# Reading a nanobody interface with a DUF3088 domain-containing protein

The target is a DUF3088 domain-containing protein from Alphaproteobacteria: MPKDVLFLLPPGFEDKGRREFCPECAEIWGVLSYFPAIRDALDIVHVGLEHPRAEIVALIGEGRHNAPTLVLHPDTQVHPDLDVQEANGLRYLPSARSIARHFAHRYGTPVPRGS

The starting binder is a nanobody (VHH): EVQLVESGGGLVQPGGSLTLSCAASGFISEYSLTAWYRQAPGKKRELVAGINSNGYKSYMDSVKGRFTISRDNAKNSVYLQMNSLRAEDTAVYYCARISLDIRRFRLKIHWGQGTLVTVSS

Backbone model:
């Protein structure tokens, strides 16, 4: 099965001497912790806090791209209700909420509350 | 296999200029970023500037207006023009190519060996 590429900040990082986590990425880290098999179905790439995020820019072009972002393999089917973006010939999901809703459709996980 | 060779580093006075060059060999992926990173002693490696396969340029905030990235596709080379250099620009500068392996749909990164830039006050 082809793997989508998921960009995340790591579950903990330092910024100006303080240990922090990204709250939006934590939603996705939480889903991956509840459903570890999803981790094996993805290519997870850690990005840094600072922009530009080179790994994301390499795929979908210039911009201040969010973490999390899921870049979809061309063969990945996506539910029509999702806010799919497209850049540089690749489709992507730019937020934890859109990614978690995609996981619900594809892997049968619960939808994010309030979505 | 992509190989990257940097040149142009050296010692320069504050306010001075240098041009770094990165010559690449091997094939070029459709989805790629060629970028300059730098690493000062005791600090993390940081992205300085990049130019993607479509020609879009990006810069870290502290170098905007001072550094210019450019590409010569015929020579498969990327350049970093560094003007108005400051002591905090002192670092080893690395050329990198971040690209998508289309067959596996996976990112790869290739690194040059690095070139030292010293800005001495």
């Amino acid at each position: 099965m082809p793997k989508d590429v998921l960009f995340l900040l790591p579950p903990g990082f330092e910024d100006k001497g303080r240990r922090e986590f990204c709250p939006e990425c934590a939603e996705i880290w939480g889903v991956l912790s509840y459903f570890p098999a999803i981790r094996d179905a993805l290519d997870i790439v850690h990005v840094g806090l600072e922009h530009p995020r080179a790994e994301i820019v390499a795929l979908i072009g210039e911009g201040r791209h969010n973490a999390p972002t899921l870049v979809l393999h061309p063969d990945t089917q996506v539910h029509p209700d999702l806010d799919v973006q497209e850049a540089n010939g690749l489709r992507y999901l730019p937020s934890a909420r859109s990614i978690a809703r995609h996981f619900a459709h594809r892997y049968g996980t619960p939808v994010p509350r309030g979505s | 296999e992509v190989q990257l060779v940097e040149s142009g580093g050296g010692l320069v006075q504050p306010g001075g200029s240098l041009t770094l060059s990165c010559a690449a060999s091997g094939f070029i992926s459709e989805y790629s970023l060629t970028a300059w990173y730098r690493q000062a002693p005791g600090k993390k490696r940081e992205l300085v500037a990049g130019i993607n396969s479509n020609g879009y340029k990006s810069y870290m905030d502290s170098v905007k207006g001072r550094f210019t990235i450019s590409r010569d596709n015929a020579k498969n080379s990327v350049y970093l023009q560094m003007n108005s250099l400051r002591a905090e620009d002192t670092a080893v500068y690395y050329c990198a190519r971040i690209s998508l392996d289309i067959r596996r749909f996976r990112l790869k990164i290739h690194w040059g060996q690095g070139t030292l830039v010293t800005v001495s006050s």

Nothing here is measured; all structures and outcomes are computed. Residues are numbered sequentially along each chain, without an antibody numbering scheme.

The site on the target combines a helix (Ala54, Glu55, Val57, Ala58, Leu59), largely hydrophobic strand residues (Val5, Phe7, Asp43, Val45, Val71, Leu72, Leu90) and loop residues including Lys3, Pro52, Glu62, His73, Pro74 and Asn88. The nanobody meets it with all three binding loops, CDR1 to CDR3, and framework residue Leu47. Each round compares one mutation with the baseline, the best design so far.

## Round 1: Arg106→Lys

Modeling suggests that, with Arg106→Lys, the binder roughly retains its affinity. In CDR3, arginine rests against target Asp43 but lies near the like charge of target Lys3. Lysine forms a salt bridge with Asp43 instead. The tidier pairing brings no clear advantage, so arginine stays.

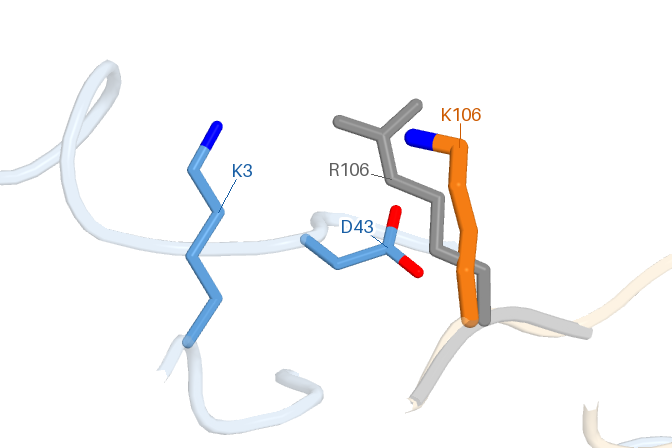
Arg106→Lys beside target Lys3 and Asp43, with the old side chain gray, the new one orange and target residues blue. Here and below, any dashes link polar atoms that lie close in one sampled model; the text counts only contacts that most of the models share.

## Round 2: Lys57→Pro

Under Lys57→Pro, predicted affinity goes up. This CDR2 lysine has no consistent partner, and proline only grazes target Glu62, while binder Tyr56 loses its packing there. The contacts do not explain the gain, though proline may usefully stiffen the backbone. Pro57 joins the baseline.

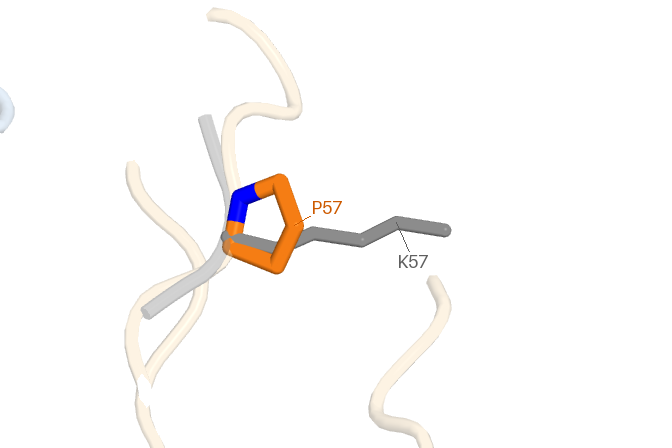
Lys57→Pro, with no target residue close enough to draw.

## Round 3: Tyr31→Arg

Next is Tyr31→Arg, and the prediction is much weaker binding. The CDR1 tyrosine lies against target Asn88 and Leu90. Arginine trades that packing for a hydrogen bond to the Asn88 backbone, and binder Asn54 loses its own bond to Asn88. A flexible, charged chain seems a poor substitute for a broad ring here, and tyrosine stays.

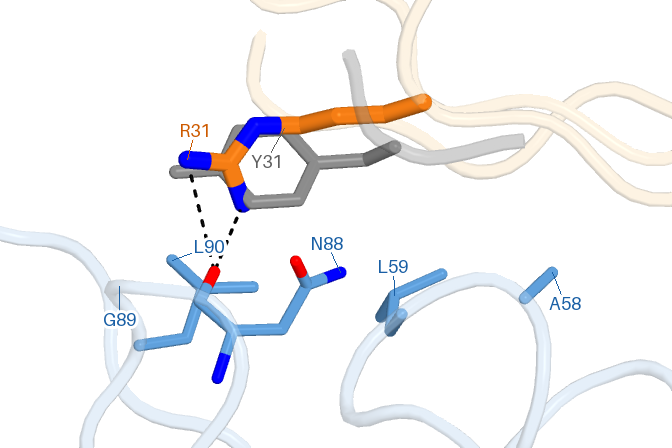
Tyr31→Arg with target Ala58, Leu59, Asn88, Gly89 and Leu90.

## Round 4: Arg106→Gly

Modeling suggests that Arg106→Gly costs a great deal of affinity. Arginine only brushes target Asp43 in this baseline, yet the glycine variant cannot be placed reliably. Since lysine is tolerated, glycine may make CDR3 too flexible or remove a useful positive charge. The baseline is unchanged.

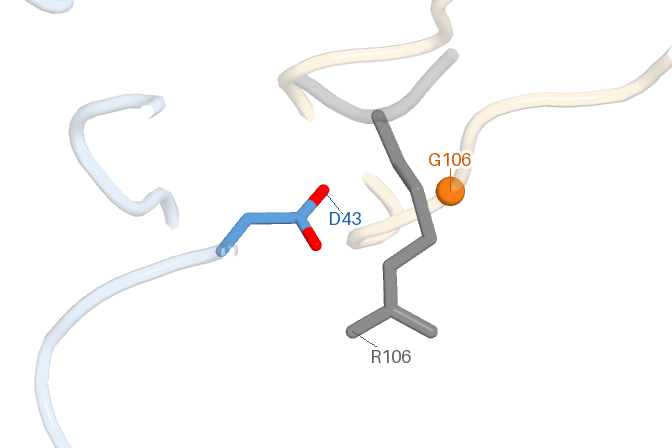
Arg106→Gly with target Asp43.

## Round 5: Ile28→Thr

Under Ile28→Thr, predicted affinity holds about steady. Neither CDR1 side chain keeps contact with the target, which may be why a more polar one is tolerated. Binder Leu107 loses its packing on target Glu55 without evident cost. The mutation is not carried forward.

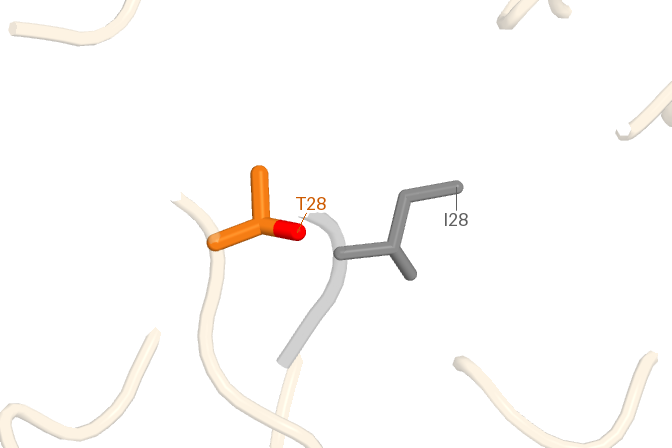
Ile28→Thr, with no target residue within drawing range.

## Round 6: Leu33→Val

For Leu33→Val, the prediction is sharply reduced binding. This CDR1 leucine sits on Ala54 and Ala58 of the target helix. Valine touches target Val57 and Ala58 instead, and binder Ile98 picks up target Glu55. Although still hydrophobic, valine is shorter and branches nearer the backbone, so it probably fits less snugly. Leucine stays.

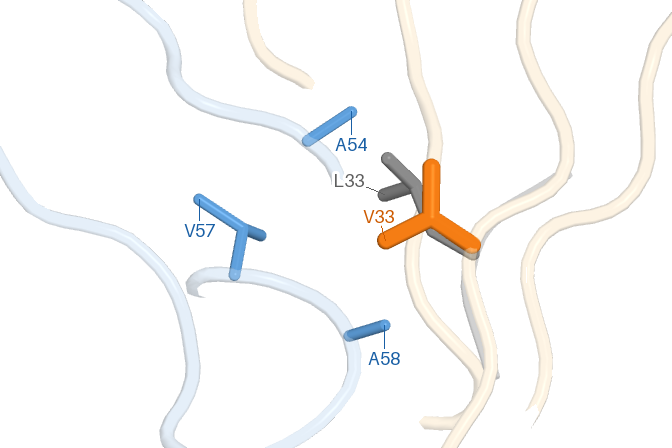
Leu33→Val with target Ala54, Val57 and Ala58.

## Round 7: Leu33→Ala

Modeling suggests that, with Leu33→Ala, the binder loses much of its affinity. Alanine still reaches target Ala58 but gives up Ala54. Those small target side chains probably leave space that the binder must fill, and a methyl group fills little. The baseline keeps leucine.

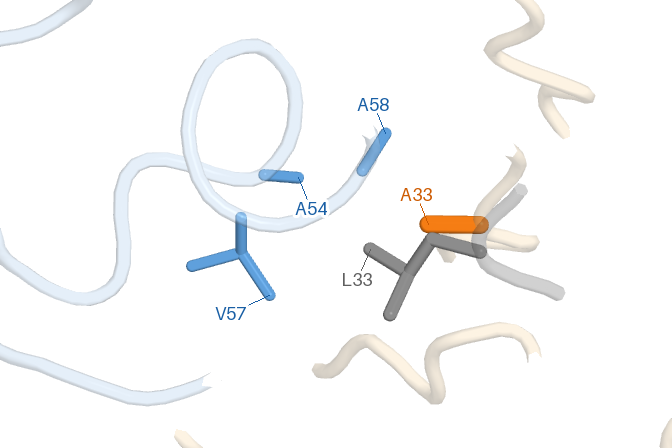
Leu33→Ala with target Ala54, Val57 and Ala58.

## Round 8: Phe105→Ile

Under Phe105→Ile, predicted affinity falls steeply. The CDR3 phenylalanine nestles among target Val5, Val71, Leu72, His73, Pro74 and Leu90, a mostly nonpolar patch. The variant has no trustworthy pose, so its contacts are unknown, but a compact, branched chain plausibly cannot cover what a flat ring does. It is set aside.

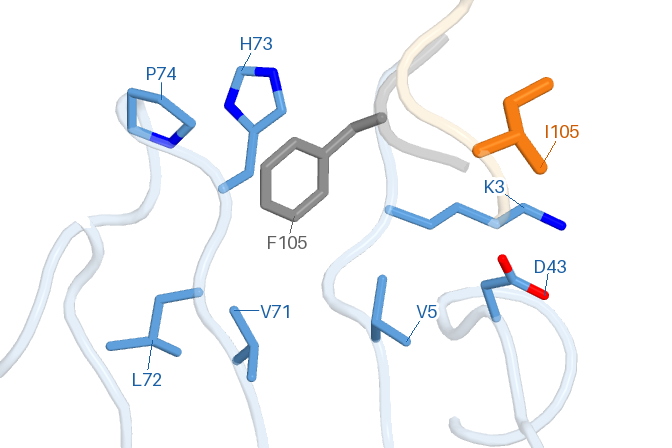
Phe105→Ile laid onto the baseline pose, with target Lys3, Val5, Asp43 and Val71 through Pro74.

## Round 9: Phe105→Leu

Next is Phe105→Leu, and the prediction is far weaker binding. The ring's broad packing again gives way to an uncertain placement. Leucine branches differently from isoleucine yet also fares poorly, suggesting that hydrophobicity alone is insufficient. Phenylalanine stays.

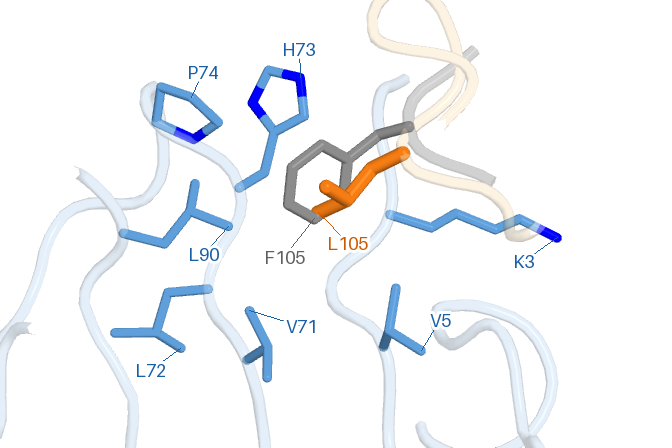
Phe105→Leu with target Lys3, Val5, Val71 through Pro74, and Leu90.

## Round 10: Lys108→Glu

Modeling suggests that Lys108→Glu leaves affinity about the same. Neither CDR3 residue engages the target steadily, which probably explains why reversing the charge matters so little. Binder Asn54 loses its hydrogen bond to target Asn88, hinting that this loss alone does not account for round 3. The baseline keeps lysine.

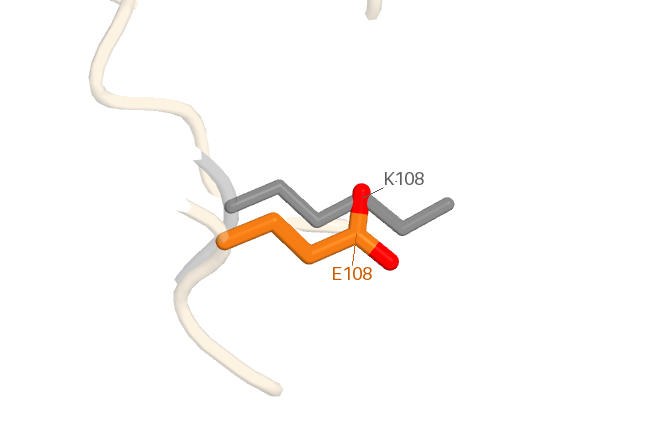
Lys108→Glu, with no target residue near enough to show.

## Round 11: Phe105→Ser

Under Phe105→Ser, expected affinity drops a long way. No dependable bound arrangement emerges. Small, polar serine would presumably leave bare the nonpolar target surface that phenylalanine covers, and it is not kept.

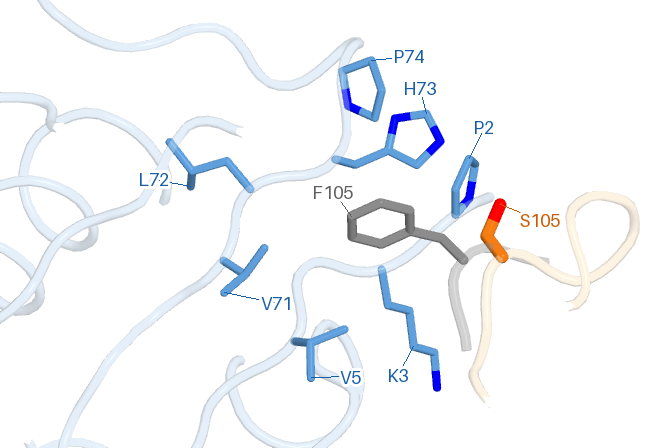
Phe105→Ser laid onto the baseline pose, with target Pro2, Lys3, Val5 and Val71 through Pro74.

## Round 12: Phe105→Tyr

For Phe105→Tyr, the prediction is greatly reduced binding. Tyrosine preserves the ring and adds only a hydroxyl, yet its pose is also unresolved. The hydroxyl may crowd the patch or be buried without a hydrogen-bond partner. Together, the substitutions suggest a need for both ring shape and a nonpolar tip, and Phe105 remains.

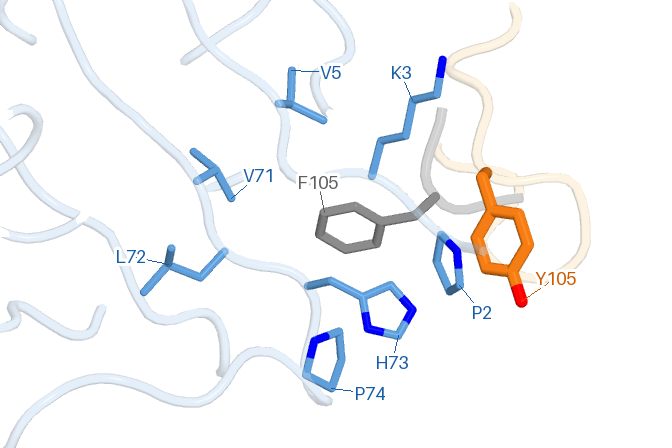
Phe105→Tyr laid onto the baseline pose, with target Pro2, Lys3, Val5 and Val71 through Pro74.

## Round 13: Ser99→Gln

Modeling suggests that, with Ser99→Gln, the binder gains affinity. Neither residue at this CDR3 position has a lasting target partner, so the contacts offer no explanation. An effect on loop shape is one possibility. Gln99 joins Pro57 in the baseline.

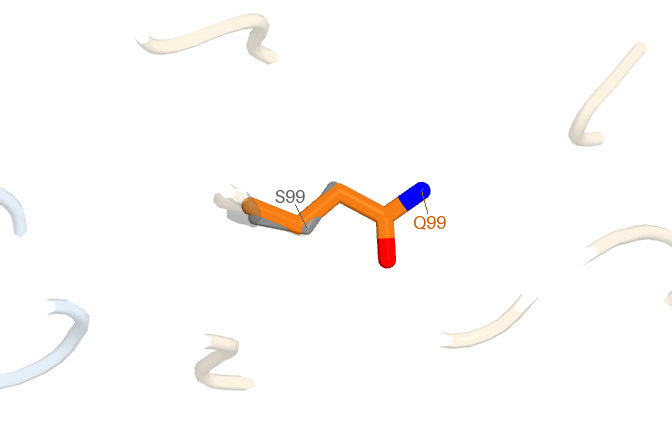
Ser99→Gln, with no target residue close enough to draw.

## Round 14: Ile98→Tyr

Under Ile98→Tyr, predicted affinity goes down sharply. This CDR3 isoleucine lies on target Ala54 and Ala58, the helix face that binder Leu33 also uses. The variant cannot be positioned with confidence; its long ring may be too bulky for so close an approach. Isoleucine stays.

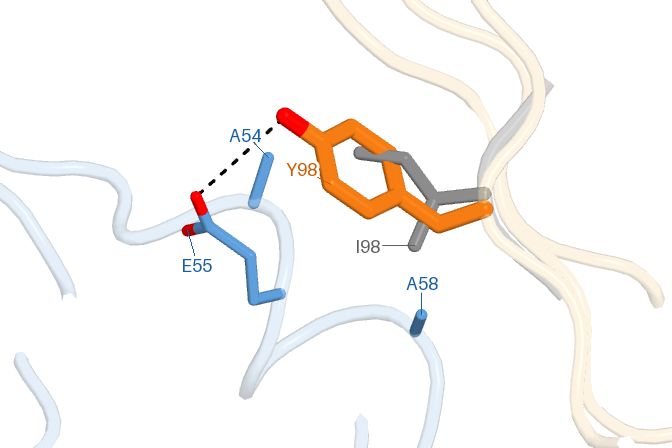
Ile98→Tyr with target Ala54, Glu55 and Ala58.

## Round 15: Ser32→Phe

Next is Ser32→Phe, and the prediction is much poorer binding. With either residue, the CDR1 backbone hydrogen-bonds to the backbone of target Ala58, so the contacts leave the loss unexplained. A large ring might strain the surrounding loop. The baseline keeps serine.

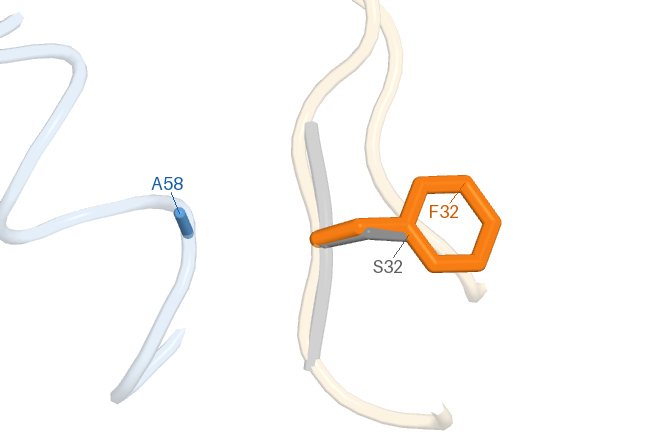
Ser32→Phe with target Ala58.

## Round 16: Leu33→Asn

Modeling suggests that Leu33→Asn lowers affinity. In this baseline, leucine covers target Ala54, Val57 and Ala58. Asparagine packs only against Ala58 but hydrogen-bonds to the Ala54 backbone. That bond and its leucine-like shape may explain why the penalty is milder than for valine or alanine. Leucine is still retained.

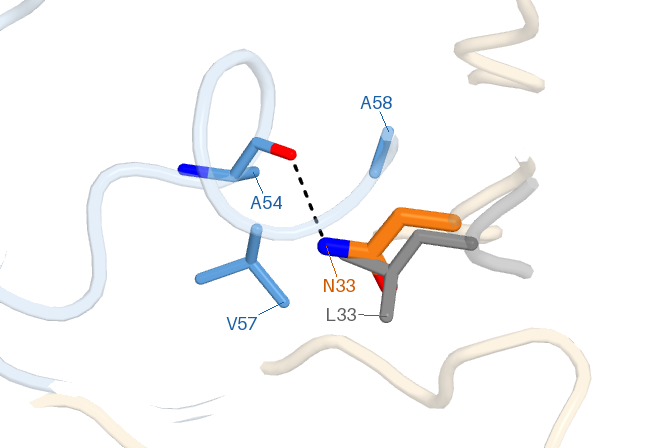
Leu33→Asn with target Ala54, Val57 and Ala58.

## Round 17: Glu30→Pro

Under Glu30→Pro, computed affinity is essentially unchanged. Both residues merely skim target Asn88, so this edge of CDR1 appears to tolerate losing a charge and gaining rigidity. The baseline stays as it is.

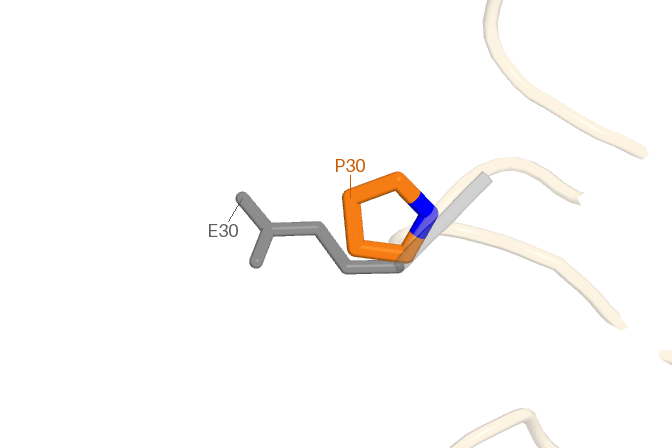
Glu30→Pro, with no target residue within drawing range.

## Round 18: Ser58→Ile

For Ser58→Ile, the prediction is stronger binding. The CDR2 serine touches target Pro52, whereas isoleucine spans both Pro52 and Ala54, plausibly burying more nonpolar surface.

The surroundings shift too. Binder Ile98 gains packing on target Glu55, binder Phe105 regains a contact with target Val71, and binder Leu107 adds a backbone hydrogen bond to target Asp43. Binder Leu33 leaves target Ala54, and binder Arg106 is no longer close to target Lys3. These adjustments may contribute to the result. Ile58 enters the baseline.

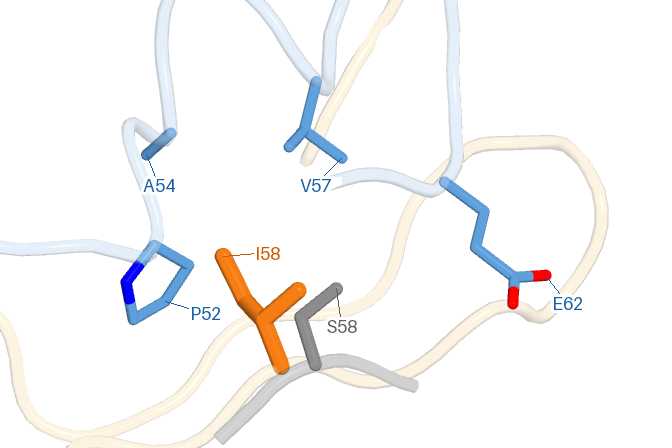
Ser58→Ile with target Pro52, Ala54, Val57 and Glu62.

## Round 19: Ile58→Phe

Modeling suggests that, with Ile58→Phe, the binder loses affinity. The ring touches target Pro52 and Ala54, just as isoleucine does. Binder Tyr31 gains packing on target Leu59 and a hydrogen bond to the backbone of target Asn88, and binder Leu33 recovers target Ala54. However, the hydrogen bonds from binder Ser32 to target Ala58 and from binder Asn54 to target Asn88 disappear. The extra bulk may seat the nanobody less favorably despite the new contacts, and isoleucine stays.

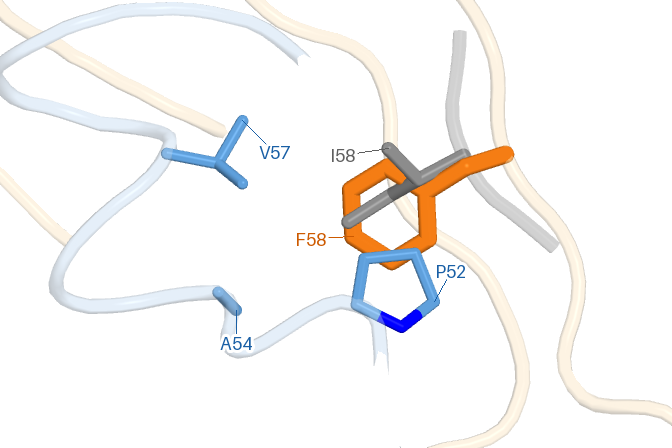
Ile58→Phe with target Pro52, Ala54 and Val57.

## The final design: Lys57→Pro/Ser58→Ile/Ser99→Gln

The best design in the series is the baseline from round 18. It is predicted to bind far better than the start, and its interface is modeled with confidence.

Its sequence is: EVQLVESGGGLVQPGGSLTLSCAASGFISEYSLTAWYRQAPGKKRELVAGINSNGYPIYMDSVKGRFTISRDNAKNSVYLQMNSLRAEDTAVYYCARIQLDIRRFRLKIHWGQGTLVTVSS

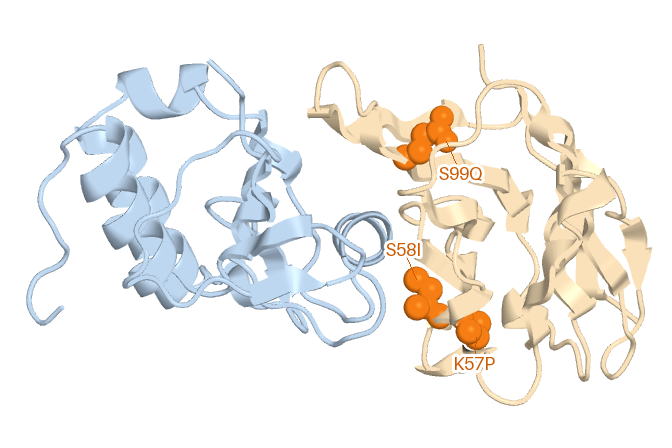
The whole final complex, with the target pale blue, the binder pale orange and the side chains of Lys57→Pro/Ser58→Ile/Ser99→Gln as orange spheres.

## What this target wants from a binder

The predictions favor closely fitted nonpolar side chains. The target patch of Val5, Val71 through Pro74, and Leu90 prefers phenylalanine at binder position 105 over every alternative tried. The target helix favors binder Leu33 and Ile98, while target Pro52 and Ala54 suit a medium-sized hydrophobe, isoleucine, at binder position 58. In CDR1, the models favor the Tyr31 ring against target Asn88 and Leu90, beside a small Ser32 whose backbone bonds to the helix.

Binder Leu47, Asn54, Tyr56, Leu100 and Leu107 complete the final modeled interface, but their preferences are untested. Binder Pro57 and Gln99 are favored despite little or no direct contact, and position 106 accepts arginine or lysine. Positions 28, 30 and 108 each tolerate the one mutation tried.

On the binder, the predictions argue against replacing Phe105, even with tyrosine, and against shortening Leu33 or making it polar. They also disfavor arginine at 31, glycine at 106, and bulky aromatic rings at 32, 58 and 98.